User: A tyrosine on a helix of my target, a DinB family protein, lies against two helices of an 81-residue minibinder. How do substitutions in the binder affect this interface?

Target sequence: MLPPKGTYPEYYENYIPLVKQSTVMEALHENKDETLSFFEAIPENMANHAYAEGKWTIKGVLSHIIDTERIFSYLALRFARKDYTQPLPYEQDDYVANAELEKRSLANMVAEFKTVRQASISLFASFSKEALERIGQTAAGKASVNAIGFTICGHSIHHINIVRERYLKNNFAV

Starting binder: LREIARAIHRYVADEHPGDSLKAIAVVYEVTENPDIEFARRKLEELLEEVERKYGIKEELRRLLERFYEELKEDKRRRRGR

Co-folded model of the target and the binder:
């Protein structure tokens, strides 16, 4: 079921409409394949590329996708368990900056994404329809568990589009 | 108002990662609070923090100013009733 109007903050509208599937489980599975295929096609010699000074590298973007998925899955878990409180804030740049990405290959990080997405799939598969409808407080407003799941997928698509459009435009068609 | 908020989110997330959640949170918070002076202070604080960490951001400043003006107009219309 697509997230109903009023079950997520307006800012999730930047992500949820990018998801073409009609259920969170279909979205998680299809977006897993899409994300894996996209990053697996990127040559390792592009992994540290950034399209401008001060921007994340391709590994930085993937690190952000992985970290965001873990954080959003934790939020989904909490709301599904009726813990509706807003989580502590976090700093995305600090996470990327402290990930020590120079020590990791892109292939190694793609393997991590696969593991993280499989955990998300297992988690969301465990939720009843009632649990998917539970709404808790996020930094951006109130969101249902179902809307968070769609947003995990839409967020990945959003960053894939940025990498395709800004990092790979003239060097590699994906 | 919604379109400007989306533009702010995309700018911060796309150009200077690390403040997108804060920008989303601040925009949400000031939209929900009827006090326009609170909104001005919170938006100024956000911009100062971003500029401290990442340097001067002309486009972000323009987006926040546009958002503030539309927010101010929206809150004035509500009080005029």
């Amino acid at each position: 079921m697509l997230p109903p109007k009023g079950t997520y903050p307006e800012y999730y509208e930047n992500y949820i409409p990018l998801v073409k599937q009609s259920t969170v489980m279909e979205a998680l599975h299809e977006n897993k394949d899409e994300t894996l295929s996209f990053f697996e096609a990127i040559p390792e010699n592009m992994a540290n590329h950034a399209y401008a000074e001060g921007k994340w590298t391709i590994k930085g973007v993937l690190s952000h996708i992985i970290d965001t998925e873990r954080i959003f899955s934790y939020l989904a878990l909490r709301f599904a368990r009726k813990d509706y409180t807003q989580p502590l804030p976090y700093e995305q740049d600090d996470y990327v900056a402290n990930a020590e990405l120079e020590k990791r290959s892109l292939a190694n990080m793609v393997a991590e994404f696969k593991t993280v997405r499989q955990a998300s799939i297992s988690l969301f598969a465990s939720f009843s329809k009632e649990a998917l409808e539970r709404i808790g407080q996020t930094a951006a407003g109130k969101a249902s568990v179902n809307a968070i799941g769609f947003t995990i997928c839409g967020h990945s698509i959003h960053h894939i589009n940025i990498v395709r459009e800004r990092y790979l435009k003239n060097n590699f068609a994906v | 108002l919604r379109e400007i908020a989306r533009a702010i989110h995309r700018y911060v997330a796309d150009e200077h990662p690390g403040d997108s959640l804060k920008a989303i949170a601040v925009v949400y918070e000031v939209t929900e609070n009827p006090d326009i002076e609170f909104a001005r202070r919170k938006l100024e604080e956000l911009l100062e923090e971003v500029e401290r960490k990442y340097g001067i951001k002309e486009e972000l400043r323009r987006l926040l100013e546009r958002f503030y003006e539309e927010l101010k107009e929206d809150k004035r219309r509500r009080r005029g009733r």

Model: The structures and binding changes here all come from computer prediction, with nothing measured at the bench. Each design is compared with the template, the best binder so far.

User: What about R to K at position 6 with R to V at position 10?

Model: Neither arginine, both in helix 1, keeps a steady contact with the target. The predicted effect is negative. No reliable bound arrangement emerges, and the contacts do not explain why.

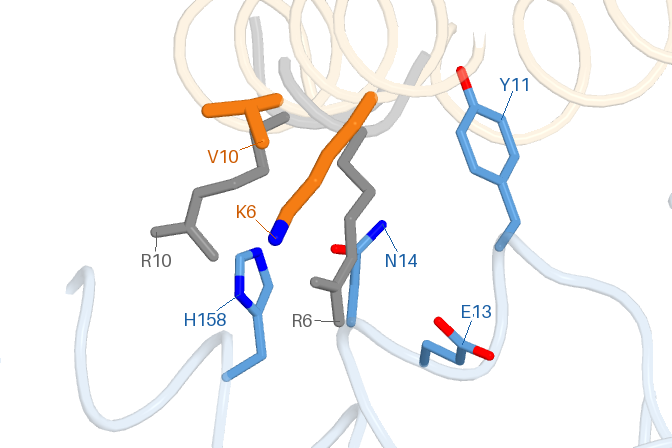
R to K at position 6 and R to V at position 10, with old side chains gray, new ones orange, and target Y11, E13, N14 and H158 blue. In every panel, a dashed line is a polar contact in that particular model; some don't hold up in repeat predictions, and the text doesn't count them.

User: And R to M at position 6 alone?

Model: This replaces the same unpartnered arginine, and the predicted effect is negative, with the binder's placement uncertain. Arginine may contribute something its contacts do not show.

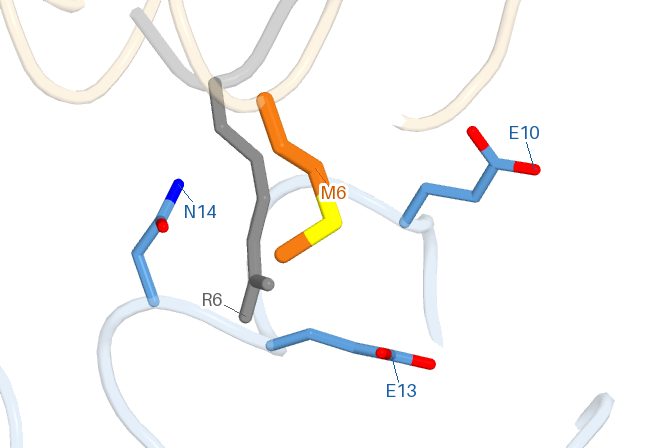
R to M at position 6, with target E10, E13 and N14.

User: What does E to K at position 15 do?

Model: Binder E15, in helix 1, forms a salt bridge with target K55. Reversing its charge has a negative predicted effect. The complex is unresolved, plausibly because attraction becomes repulsion.

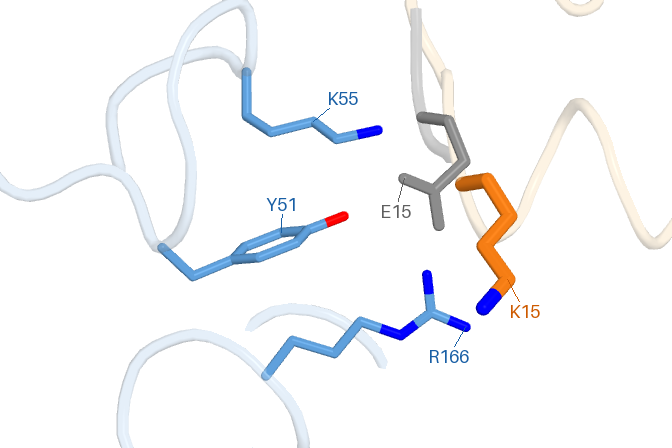
E to K at position 15, with target Y51, K55 and R166.

User: How about I to W at position 24?

Model: Binder I24, in helix 2, rests against target Y11 and A140. The effect is predicted to be negative, with no dependable docking. Tryptophan is probably too bulky for this space.

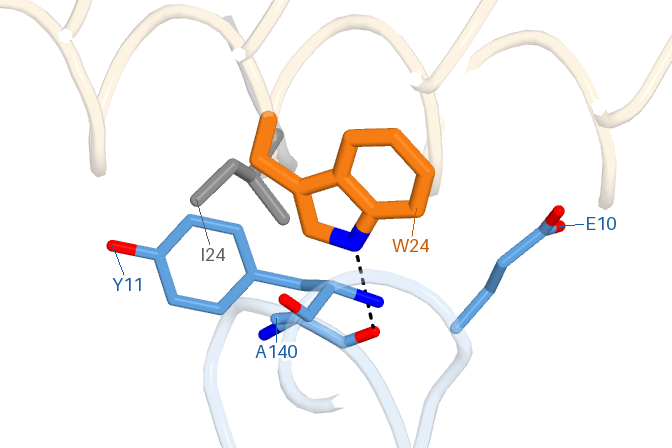
I to W at position 24, with target E10, Y11 and A140.

User: And D to Q at position 19?

Model: Binder D19 sits in a loop near target E91, another acid. The predicted effect is positive, and this design becomes the template. Q19 hydrogen-bonds to target D93, and binder P17 and L21 gain backbone hydrogen bonds with target Q92, although binder G18 and Y54 each lose a contact with D93. A neutral amide likely relieves repulsion while offering this acidic patch a donor.

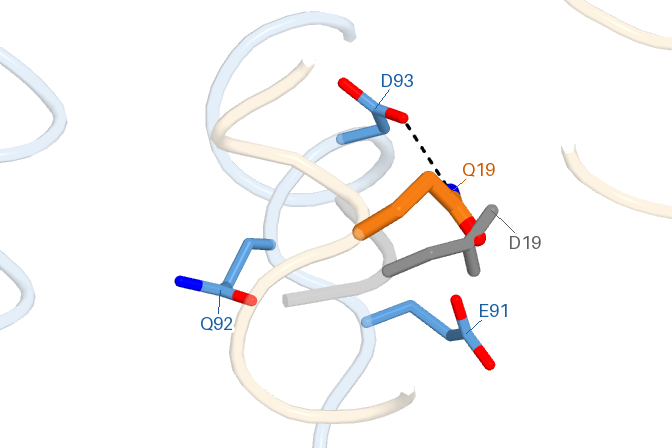
D to Q at position 19, with target E91, Q92 and D93.

User: What about H to K at position 16?

Model: This loop histidine only grazes target K55. The substitution's predicted effect is negative, leaving no trustworthy placement. A full positive charge beside that lysine may be unfavorable, as at binder position 15.

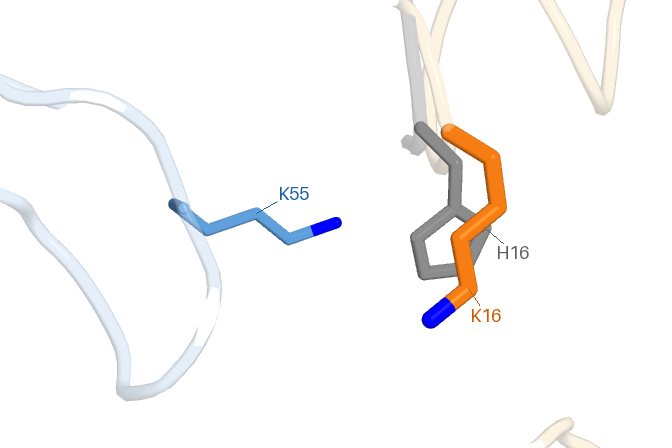
H to K at position 16, with target K55.

User: And A to V at position 13?

Model: Binder A13, in helix 1, makes a backbone hydrogen bond to target H158. Here the predicted effect is positive, so valine joins the template. It keeps that bond and nestles against target Y15 and H158, probably filling space that alanine leaves empty. Binder L21 also reaches target Y11, while binder I24 loses target A140.

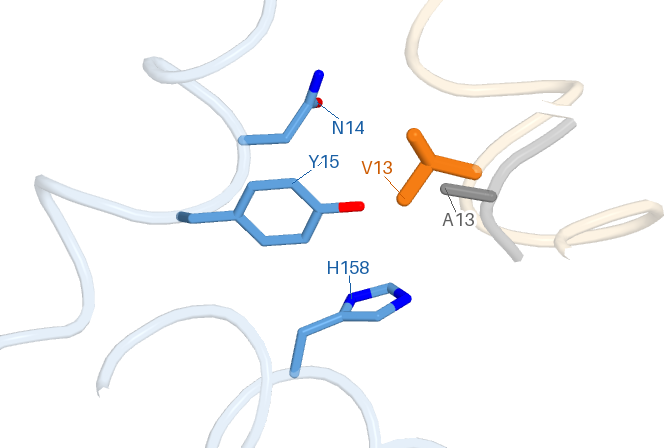
A to V at position 13, with target N14, Y15 and H158.

User: What happens with H to L at position 9?

Model: Binder H9, in helix 1, lies against target Y11. The predicted effect is strongly negative, and no convincing complex forms in the model. The tyrosine may need histidine's flat, polar ring, which leucine cannot mimic.

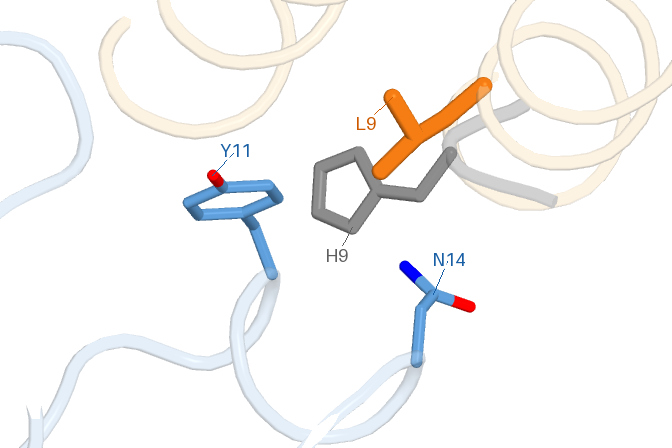
H to L at position 9, with target Y11 and N14.

User: And I to A at position 24?

Model: In the current template, I24 leans on target Y11. The predicted effect is strongly positive, and alanine is carried forward. It still touches Y11, while binder V13 now reaches that ring, binder H9 meets target E10, and the backbone of binder D14 bonds to target R166. A smaller side chain probably lets helix 1 settle better, consistent with the tryptophan result.

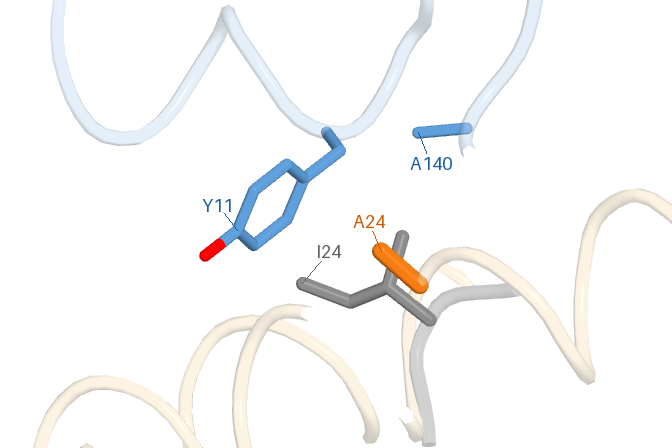
I to A at position 24, with target Y11 and A140.

User: What about A to D at position 24?

Model: That alanine's partner is target Y11. Aspartate has a large negative predicted effect, and the binder has no clear seat. Burying a charge against the aromatic ring is likely costly.

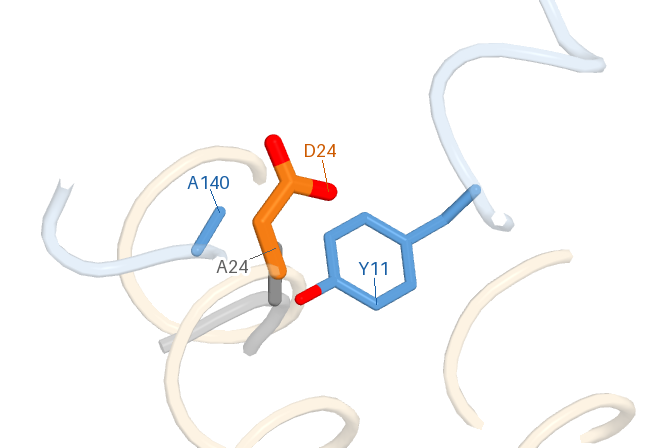
A to D at position 24, with target Y11 and A140.

User: How about A to R at position 5 with R to K at position 10?

Model: In helix 1, binder A5 has no lasting target contact, and R10 just brushes target N14. Together the substitutions have a positive predicted effect, and both enter the template. R5 forms a salt bridge with target E10, while K10 stays marginal. Binder R6 leaves E10 and, along with binder R2, pairs with target E13. Better charge matching is a plausible reason, though neither substitution is tested alone.

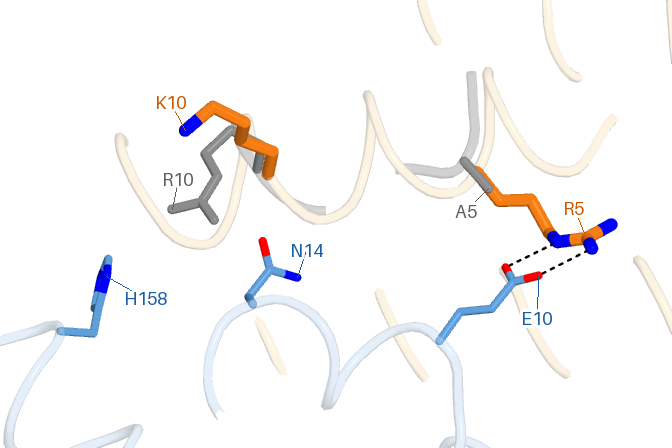
A to R at position 5 and R to K at position 10, with target E10, N14 and H158.

User: And R to N at position 2 with K to Y at position 53?

Model: Binder R2 pairs with target E13 but sits near the like-charged target K5. Binder K53, in helix 3, pairs with target D93. The predicted effect is neutral, so the template stands. N2 skims target E10, and Y53 rests on D93 and hydrogen-bonds to target D94. These contacts may offset the lost salt bridges.

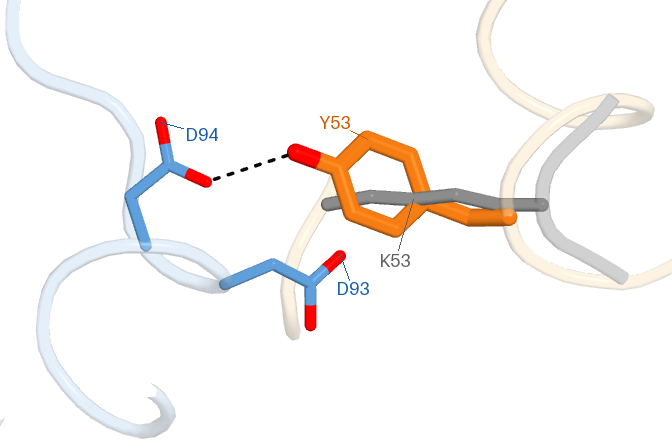
K to Y at position 53, with target D93 and D94.

User: What about D to N at position 14 with K to A at position 22?

Model: Binder D14 bonds to target R166 through its backbone, and binder K22, in helix 2, forms a salt bridge with target E91. The prediction is essentially unchanged, and neither substitution is kept. The asparagine preserves the backbone bond, while the alanine hardly reaches target Q92, suggesting that the bridge is dispensable.

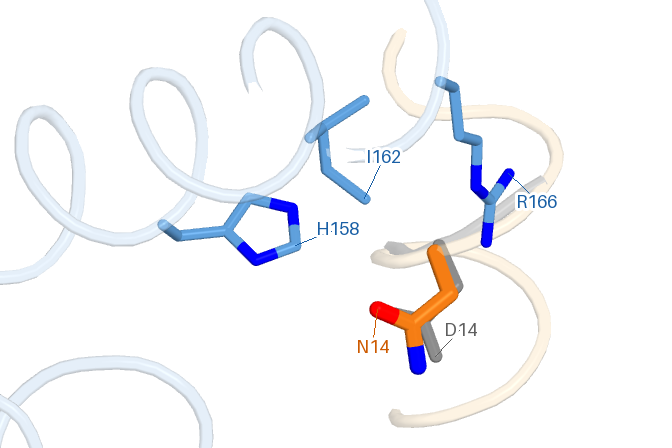
D to N at position 14, with target H158, I162 and R166.

User: And Y to K at position 54?

Model: Binder Y54, in helix 3, hydrogen-bonds to target D93. With a neutral predicted effect, the template stays. Lysine forms a salt bridge with D93 and bonds to the backbone of target G54, apparently an even trade.

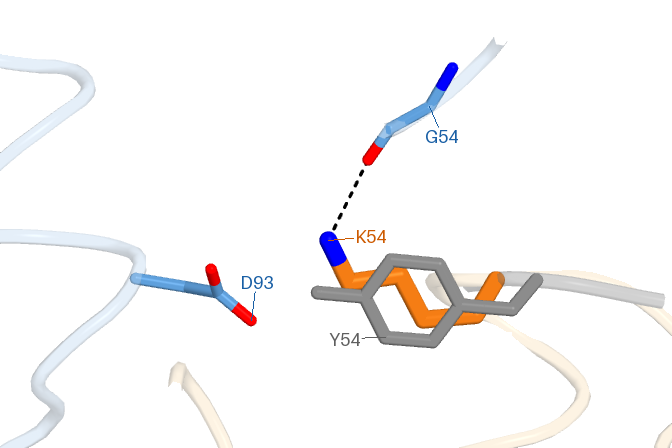
Y to K at position 54, with target G54 and D93.

User: How about D to S at position 14?

Model: The aspartate contacts target R166 through the binder's backbone. The predicted effect is negligible, so D14 remains. Serine keeps that bond and adds a side-chain bond to R166. As with asparagine, the backbone seems to matter more than the side chain.

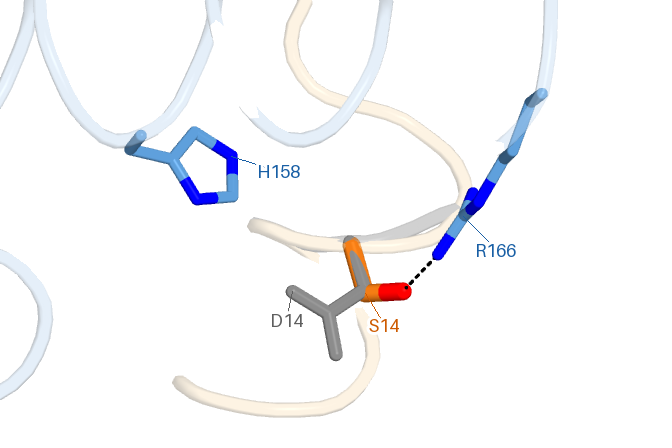
D to S at position 14, with target H158 and R166.

User: Which design ranks highest, and what does this target want?

Model: The best carries R5, K10, V13, Q19 and A24. Its modelled interface is confident, and it is predicted to be far better than the start.

Its sequence: LREIRRAIHKYVVDEHPGQSLKAAAVVYEVTENPDIEFARRKLEELLEEVERKYGIKEELRRLLERFYEELKEDKRRRRGR

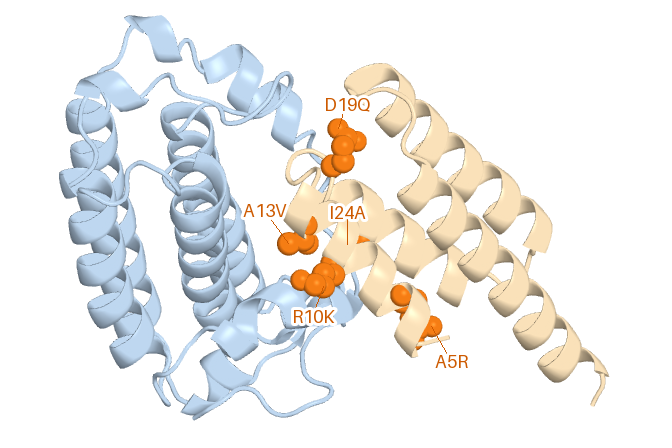
The whole final complex, with the target pale blue, the binder pale orange, and side chains that differ from the start as orange spheres.

The predictions favor a close fit around target Y11, with histidine at binder position 9, a compact hydrophobe such as valine at 13, and a small, uncharged residue at 24. Binder S20 and L21 also touch that ring, though neither is varied. They favor a neutral hydrogen-bond donor at 19, facing target D93, and probably arginines early in helix 1, facing target E10 and E13. Binder positions 2, 14, 22, 53 and 54 tolerate the substitutions tried.

They disfavor bulk or an acid at binder position 24, leucine at 9, an acid at 19, and lysine at 15 or 16, beside target K55.